# Side-chain swaps in a nanobody against an Ogr/Delta-type zinc finger protein

The starting design is a nanobody (VHH) modelled against a bacterial zinc finger Ogr/Delta-type domain-containing protein. All structures and binding outcomes here are computer predictions, and none is an experimental measurement.

Target: MLEEQTICSDDVTICPHCNQRMKKWRVPDFSTWSADYFYVCFNDSCPYFVKGWEHMEKTMQQHTSYRHHYDPSRGVCGPLPVYSKTALRGDIIEE

Starting nanobody: QVQLVESGGGLAKPGGSLRLSCVATGTVSNVLGMGWYRQAPGKDRELVAEISFTGRPIYADSVKGRFTISRDDAKNAVYLQMSDLKSEDTAVYYCNILLLLPSSGFPQTALYWGQGTRVTVSS

Modelled complex:
Amino acid sequence: MLEEQTICSDDVTICPHCNQRMKKWRVPDFSTWSADYFYVCFNDSCPYFVKGWEHMEKTMQQHTSYRHHYDPSRGVCGPLPVYSKTALRGDIIEE
Amino acid sequence: QVQLVESGGGLAKPGGSLRLSCVATGTVSNVLGMGWYRQAPGKDRELVAEISFTGRPIYADSVKGRFTISRDDAKNAVYLQMSDLKSEDTAVYYCNILLLLPSSGFPQTALYWGQGTRVTVSS
Repeated sequence: MLEEQTICSDDVTICPHCNQRMKKWRVPDFSTWSADYFYVCFNDSCPYFVKGWEHMEKTMQQHTSYRHHYDPSRGVCGPLPVYSKTALRGDIIEE
Repeated sequence: QVQLVESGGGLAKPGGSLRLSCVATGTVSNVLGMGWYRQAPGKDRELVAEISFTGRPIYADSVKGRFTISRDDAKNAVYLQMSDLKSEDTAVYYCNILLLLPSSGFPQTALYWGQGTRVTVSS
């Protein structure tokens, strides 16, 4: 699935690509986003993330991928760029 | 727009220590994180350690308890303290920096890499 497709699931906390529950990820204070956190799919087996590597290599000549995210302040879903399986995981909010 | 310069590599004996430094210069703002990767001859580049914008580190299993990542935000610098070095730690070590770019749409980032500093661990 292409990155410009922004499809949210019926339950916005569930990744529409792999059907796994997403995690809360802390949004930096220095960003222009008003949300305190996103929901982000950190499933390394998620088809969106897995296929994203080849897609970014072919289209942007970058060794990166993306994870599906939901921004609760805007009500939108879309790609969140990552350069590795561990990228951004340091700011996951654990309950 | 951002240049990264690694230093502190060199030759060490097994059990020894080295401290790597990486300084980012240029238009450095909105840092999401910094990290260290390494690449041994004939192998893929692999994560060693990374540190998030809140200061939380992540380490590769192979270096946990031996290496410590830290950052100095005032200098836009990241450090890797390596202790109890082993021959399998021999590699070129690269630092990187991930910046959050201004965007009115979906999130955009830029990733920059240094040119690397060689670490050799041999008896």

Numbering is sequential along each chain and follows no antibody scheme. The nanobody's CDR1 rests on the target loop carrying P28 and F30. CDR2 lies along target residues T86 to I92 and hydrogen-bonds to D91, while CDR3 reaches across W33, H69, R74, P79 and L80. Target Y83 is met by the nanobody's Y37, E50, L98 and L111.

Every swap is in the nanobody. Each trial is compared with the baseline, the best design up to that point, which stays in place unless a replacement is stated.

Trial 1. S52H changes a CDR2 serine that sits against target G90 and hydrogen-bonds to D91. Predicted binding is reduced. The variant cannot be placed reliably on the target, so its contacts offer no explanation. An imidazole ring may be hard to accommodate among these particular neighbours.

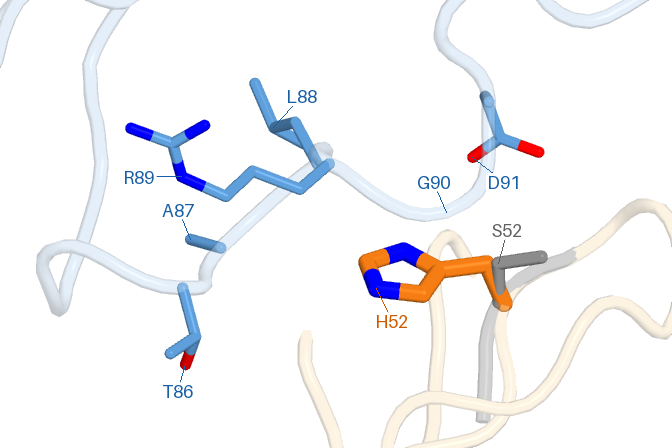
S52H is shown near target G90 and D91, with the old side chain gray, the new one orange and target residues blue. The close-ups each come from a single predicted structure, whose polar contacts are dashed; the text goes by what most predictions agree on, which may be fewer bonds.

Trial 2. E50H+F53V alters a CDR2 glutamate that hydrogen-bonds to target Y83 and T86, and a phenylalanine lying against target R26, P28, F30 and D91. The variant is predicted to bind far more weakly, and its position on the target is uncertain. Losing the carboxylate, the broad aromatic surface or both could be responsible.

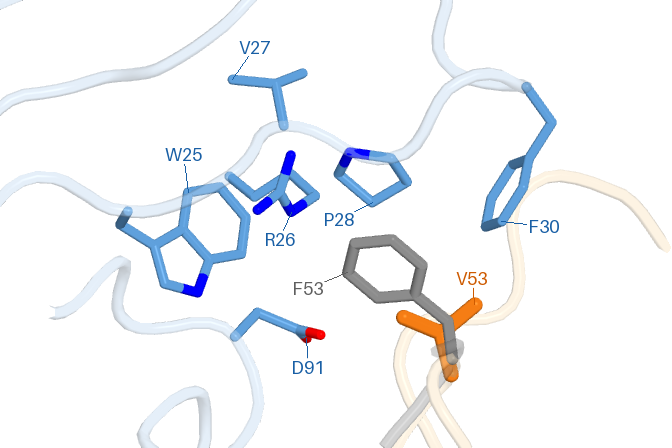
F53V is shown with target R26, P28, F30 and D91.

Trial 3. F106L+L111V shrinks two CDR3 side chains, the first touching target P79 and the second target Y83. Predicted binding is improved, and the variant becomes the baseline. Both residues keep their partners. Nanobody N96 now touches and hydrogen-bonds to Y83, and the backbone of nanobody S103 bonds to target T32. The smaller side chains may let the loop settle more closely, though their contributions cannot be separated.

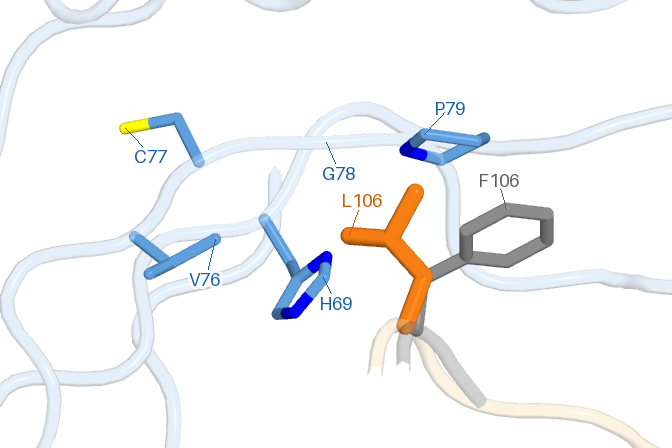
F106L is shown beside target H69 and the strand from V76 to P79.

Trial 4. V111A shortens the valine resting on target Y83. The design is predicted to bind more weakly. Alanine only grazes the ring, and a new contact between nanobody P107 and target F38 does not compensate. Position 111 apparently needs enough nonpolar bulk to reach Y83.

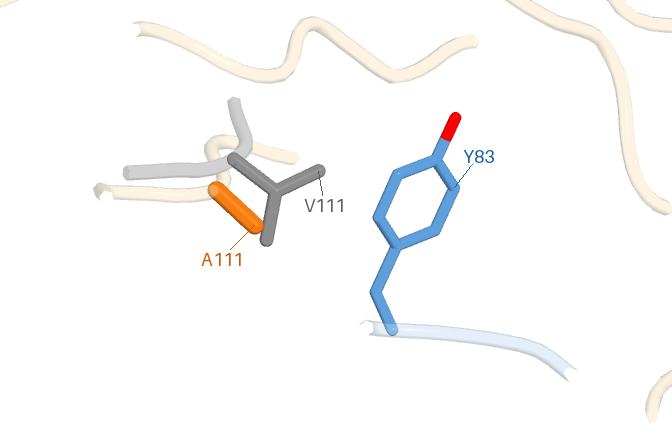
V111A is shown with target Y83.

Trial 5. L106V replaces the leucine lying against target P79. Predicted binding is reduced. Valine keeps P79 and also meets target L2 and E4, but the backbone of nanobody G105 loses its hydrogen bond to target R74. Branching close to the backbone may disturb this turn of CDR3.

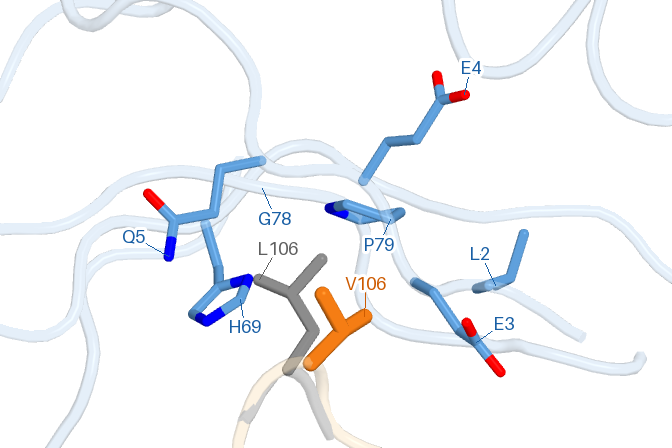
L106V is shown among target L2, E4, H69 and P79.

Trial 6. S103L+T109I makes CDR3 more hydrophobic. The backbone of S103 bonds to target T32, while T109 only brushes target P81. The result is a large reduction in predicted binding. I109 makes fuller contact with P81, but L103 hardly reaches T32. Hydrogen bonds also disappear from nanobody E50, N96 and S104 to target T86, Y83 and R74, respectively. Such scattered losses suggest a shift of the whole interface.

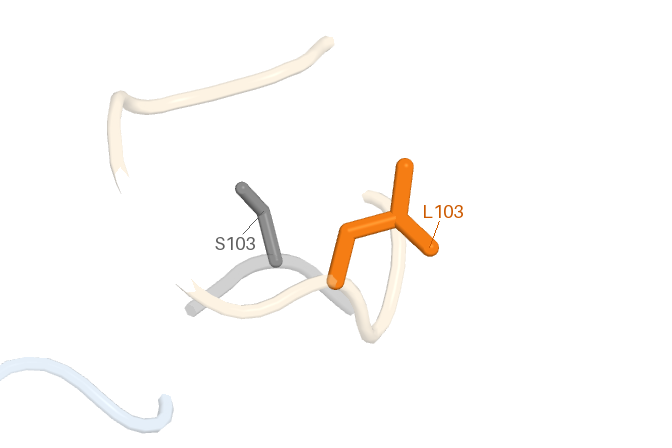
S103L is shown with no target residue near enough to be drawn.

Trial 7. N30W puts a large aromatic residue in place of the CDR1 asparagine touching target F30. This variant is predicted to bind more weakly. Tryptophan contacts both F30 and T32, and nanobody P107 picks up target F38. These added contacts do not explain the decline.

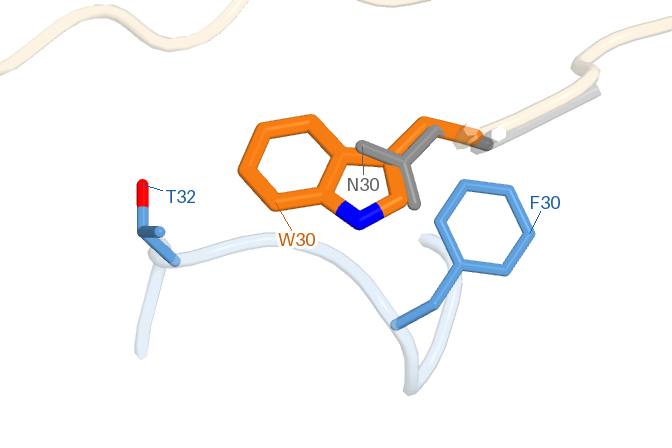
N30W is shown with target F30 and T32.

Trial 8. R56A+L98E changes a CDR2 arginine lying against target G90 and a CDR3 leucine lying against target Y83. Predicted binding is essentially unchanged, and the baseline stays. Both new residues keep those contacts, although nanobody L32 leaves target P28. Neither original side chain appears essential here, unless the two effects cancel.

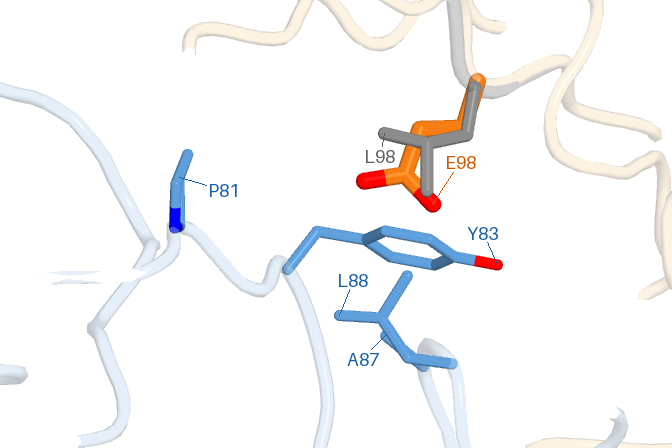
L98E is shown with target P81, Y83, A87 and L88.

Trial 9. R56G+S103A trims the same arginine beside target G90, along with the serine whose backbone bonds to target T32. Predicted binding is sharply reduced. A103 keeps the bond, but G56 scarcely contacts G90, and the backbone of nanobody S104 loses its bond to target R74. Since alanine was tolerated at 56 in trial 8, glycine's flexibility or the missing serine hydroxyl is a likelier cause than the lost charge.

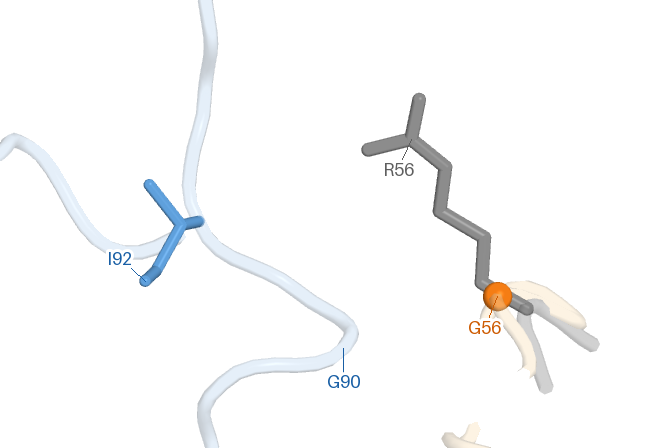
R56G is shown with target G90 and I92.

Trial 10. S104G+L106E alters a serine bonded through its backbone to target R74 and the leucine on target P79. The pair is predicted to bind much more weakly. G104 has no lasting contact, E106 lies near the negatively charged target E4, and nanobody N96 loses its bond to Y83. Charge repulsion and a looser loop are both plausible causes.

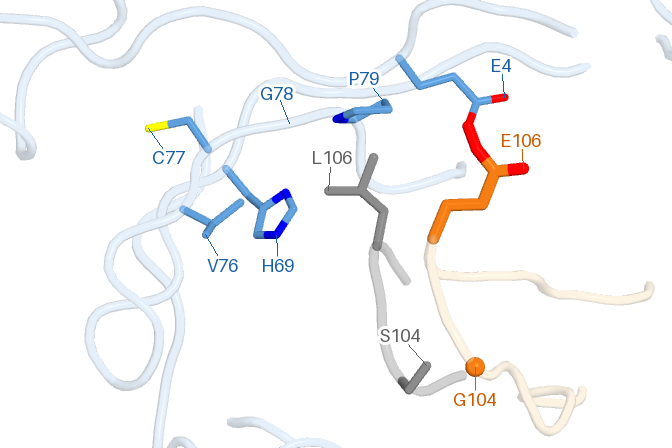
L106E and S104G are shown with target E4, H69 and V76 to P79.

Trial 11. L98Y enlarges the leucine that contacts target Y83. The design is predicted to bind more tightly and becomes the baseline. Tyrosine keeps Y83, extends to target A87 and L88, and hydrogen-bonds to the backbone of P81. A ring with a polar tip seems to suit this site, enough to outweigh the lost hydrogen bonds of nanobody N96 and S103 and the lost contact between nanobody L32 and target P28.

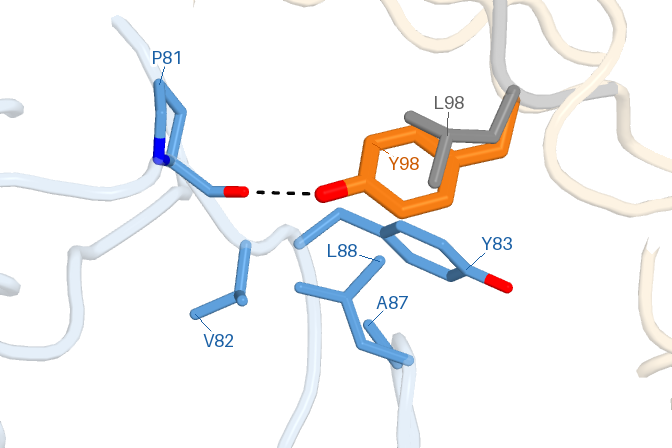
L98Y is shown among target P81, Y83, A87 and L88.

Trial 12. V31I+P107L changes a CDR1 valine at the edge of target F30 and a CDR3 proline nestled against target W33, H69 and L80. Predicted binding is reduced. I31 remains peripheral, while L107 trades H69 for P81. Nanobody G105 loses its bond to R74, and L106 leaves P79. Proline's rigidity probably helps hold this stretch in place, although its swap is not tested alone.

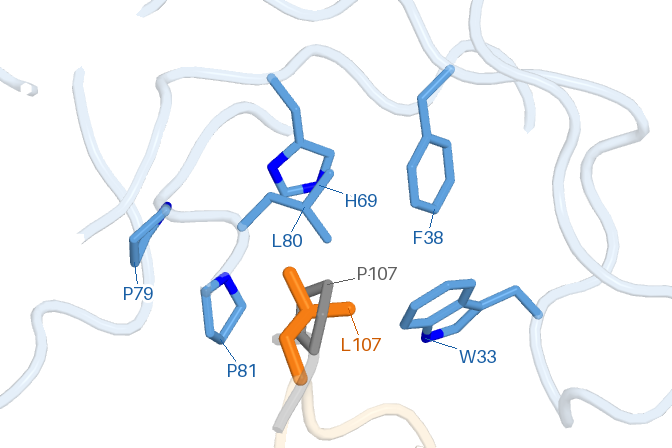
P107L is shown with target W33, H69, L80 and P81.

Trial 13. S52H+F53Y changes the serine contacting target G90 and D91, together with the phenylalanine against target R26, P28, F30 and D91. Predicted binding is improved, making this the new baseline. H52 contacts G90 and D91 and hydrogen-bonds to D91, while Y53 rests on P28 and F30. Nanobody L32 gains target L88, L100 gains P28, and the L101 backbone bonds to W33. Nanobody T54 loses its bond to D91, and L47 and E50 no longer press against T86. Because S52H alone reduced predicted binding in trial 1, histidine may depend on Y53 or on the swaps adopted since. Alternatively, Y53 may supply the gain.

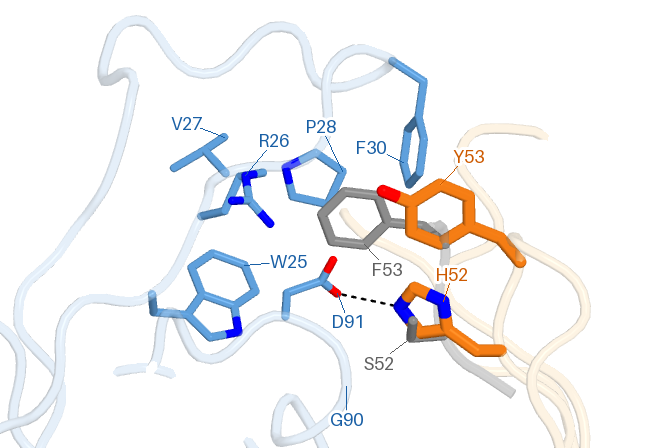
F53Y and S52H are shown with target P28, F30, G90 and D91.

Trial 14. N30V+E50W replaces the asparagine on target F30 and the glutamate bonded to target Y83 and T86. Predicted binding is greatly reduced, and no dependable binding arrangement emerges. Trial 2 also removed E50 and ended similarly, which suggests that its carboxylate anchors the interface, though each trial includes a second swap.

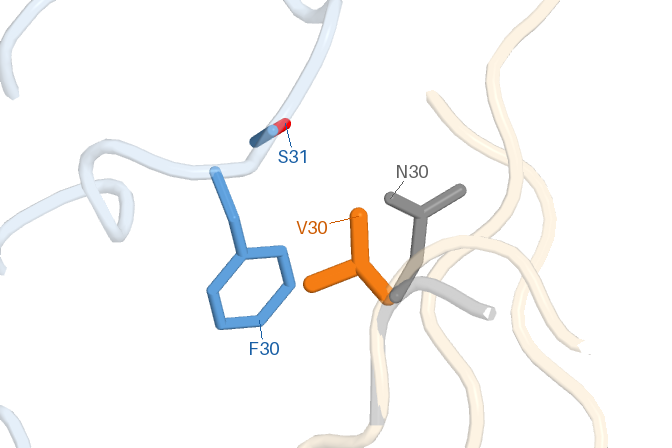
N30V is shown near target F30 and S31, with the variant laid onto the earlier design's pose.

Trial 15. Y53E+R56K alters the tyrosine on target P28 and F30 and the arginine now bonded to the backbone of target G90. The variant is predicted to bind far more weakly. E53 forms a salt bridge with target R26, but it leaves P28 and sits near the like-charged D91. K56 touches G90 without the bond, and nanobody H52 loses its bond to D91. Repulsion and lost aromatic surface probably outweigh the salt bridge, and the lysine may add to the cost.

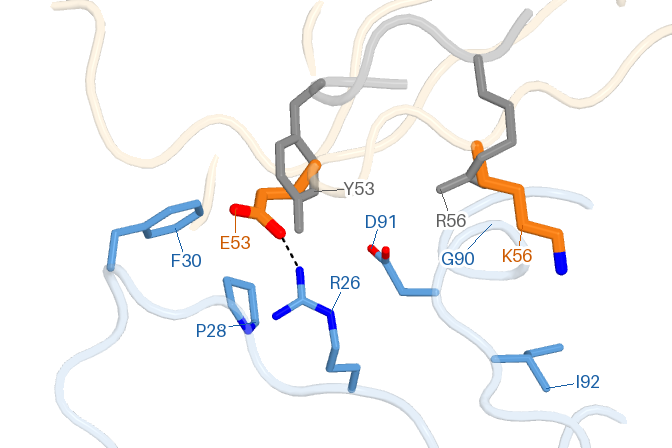
Y53E and R56K are shown with target R26, P28, F30, G90 and D91.

Trial 16. L32I+L100Y changes a CDR1 leucine on target L88 and a CDR3 leucine among target P28, F30 and W33. A large reduction in predicted binding follows. I32 keeps L88, Y100 exchanges P28 for S31, and nanobody T109 no longer rests against target P81. Nanobody Y37 and Y53 gain hydrogen bonds to target S84 and D91, so the contacts do not readily explain a loss this size.

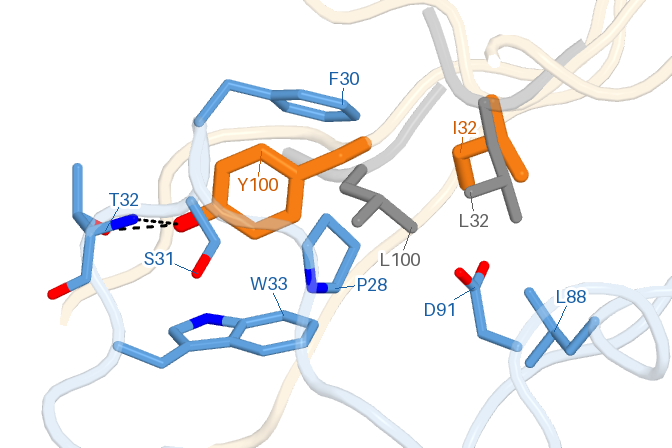
L100Y and L32I are shown with target P28, F30, W33 and L88.

Trial 17. L101R+S104A replaces a leucine whose backbone bonds to target W33 and a serine now only marginally in touch with target R74. Predicted binding is about the same, so neither swap is kept. R101 preserves the W33 bond, and the A104 backbone bonds to R74. Nanobody Y53 gains a bond to D91, while T109 leaves W33. Both swapped positions engage through the main chain, which may explain the tolerance.

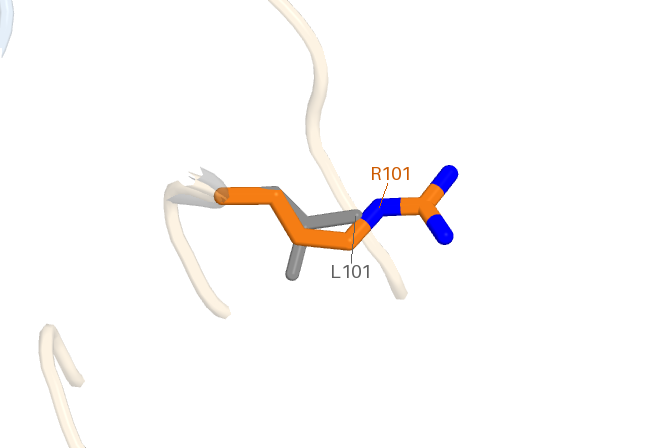
L101R is shown with no target residue within drawing range.

Trial 18. H52Y+T109I changes the histidine at target G90 and D91, and a threonine that now contacts target W33 and P81 and bonds to the P81 backbone. The design is predicted to bind much more weakly. Y52 keeps the D91 bond and adds L88, but I109, lacking a hydroxyl, retains only nonpolar contact with P81. Target Y83 loses its contacts with nanobody Y37 and N96 and its bond to E50. T109I also features in the large loss of trial 6, making it a suspect, although the bulkier Y52 could also displace Y83.

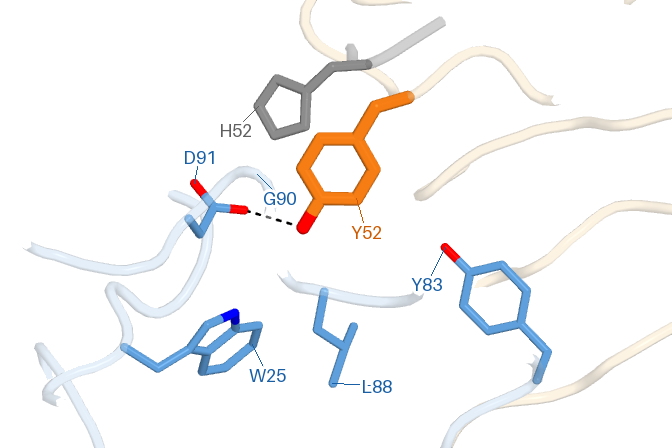
H52Y is shown with target Y83, L88, G90 and D91.

The best design overall comes from trial 13 and carries S52H+F53Y+L98Y+F106L+L111V. It is predicted to bind far more tightly than the starting design, and its interface is modelled with confidence.

Final nanobody: QVQLVESGGGLAKPGGSLRLSCVATGTVSNVLGMGWYRQAPGKDRELVAEIHYTGRPIYADSVKGRFTISRDDAKNAVYLQMSDLKSEDTAVYYCNIYLLLPSSGLPQTAVYWGQGTRVTVSS

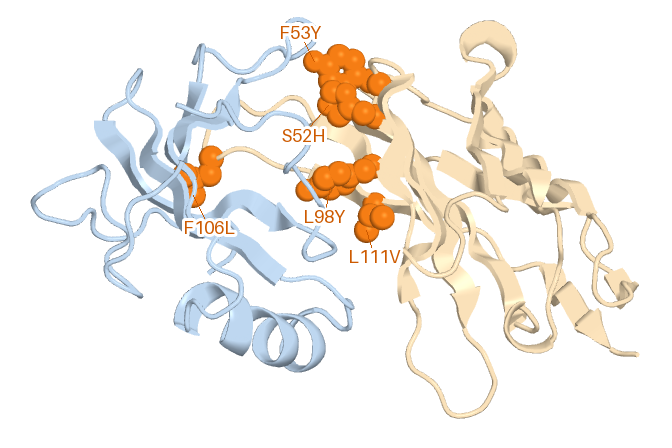
The final complex is shown with the target pale blue, the nanobody pale orange and the side chains that differ from the start as orange spheres.

The predictions favor a binder that encloses target Y83. In the nanobody, this means glutamate at 50 to hydrogen-bond to Y83 and T86, tyrosine at 98 to span P81 to L88, and a nonpolar residue larger than alanine at 111, supported by Y37, N96 and W113. The target's P28 and F30 patch appears to suit an aromatic residue at 53 and leucine at 100. Target D91 takes a hydrogen bond from position 52, where histidine is favored only alongside Y53 and the adopted CDR3 swaps. Along the target's P79 to P81 strand, the favored CDR3 has leucine at 106, proline at 107 and threonine at 109, with backbone bonds from 101 and 105 to target W33 and R74.

The predictions argue against tryptophan at 30, valine at 106 and alanine at 111. With less certainty, since these swaps come in pairs, they also disfavor acidic residues facing target E4 or D91, glycine at 56 or 104, and replacing E50, S103 or T109. Extra contacts alone do not assure better predicted binding, especially when existing hydrogen bonds are lost.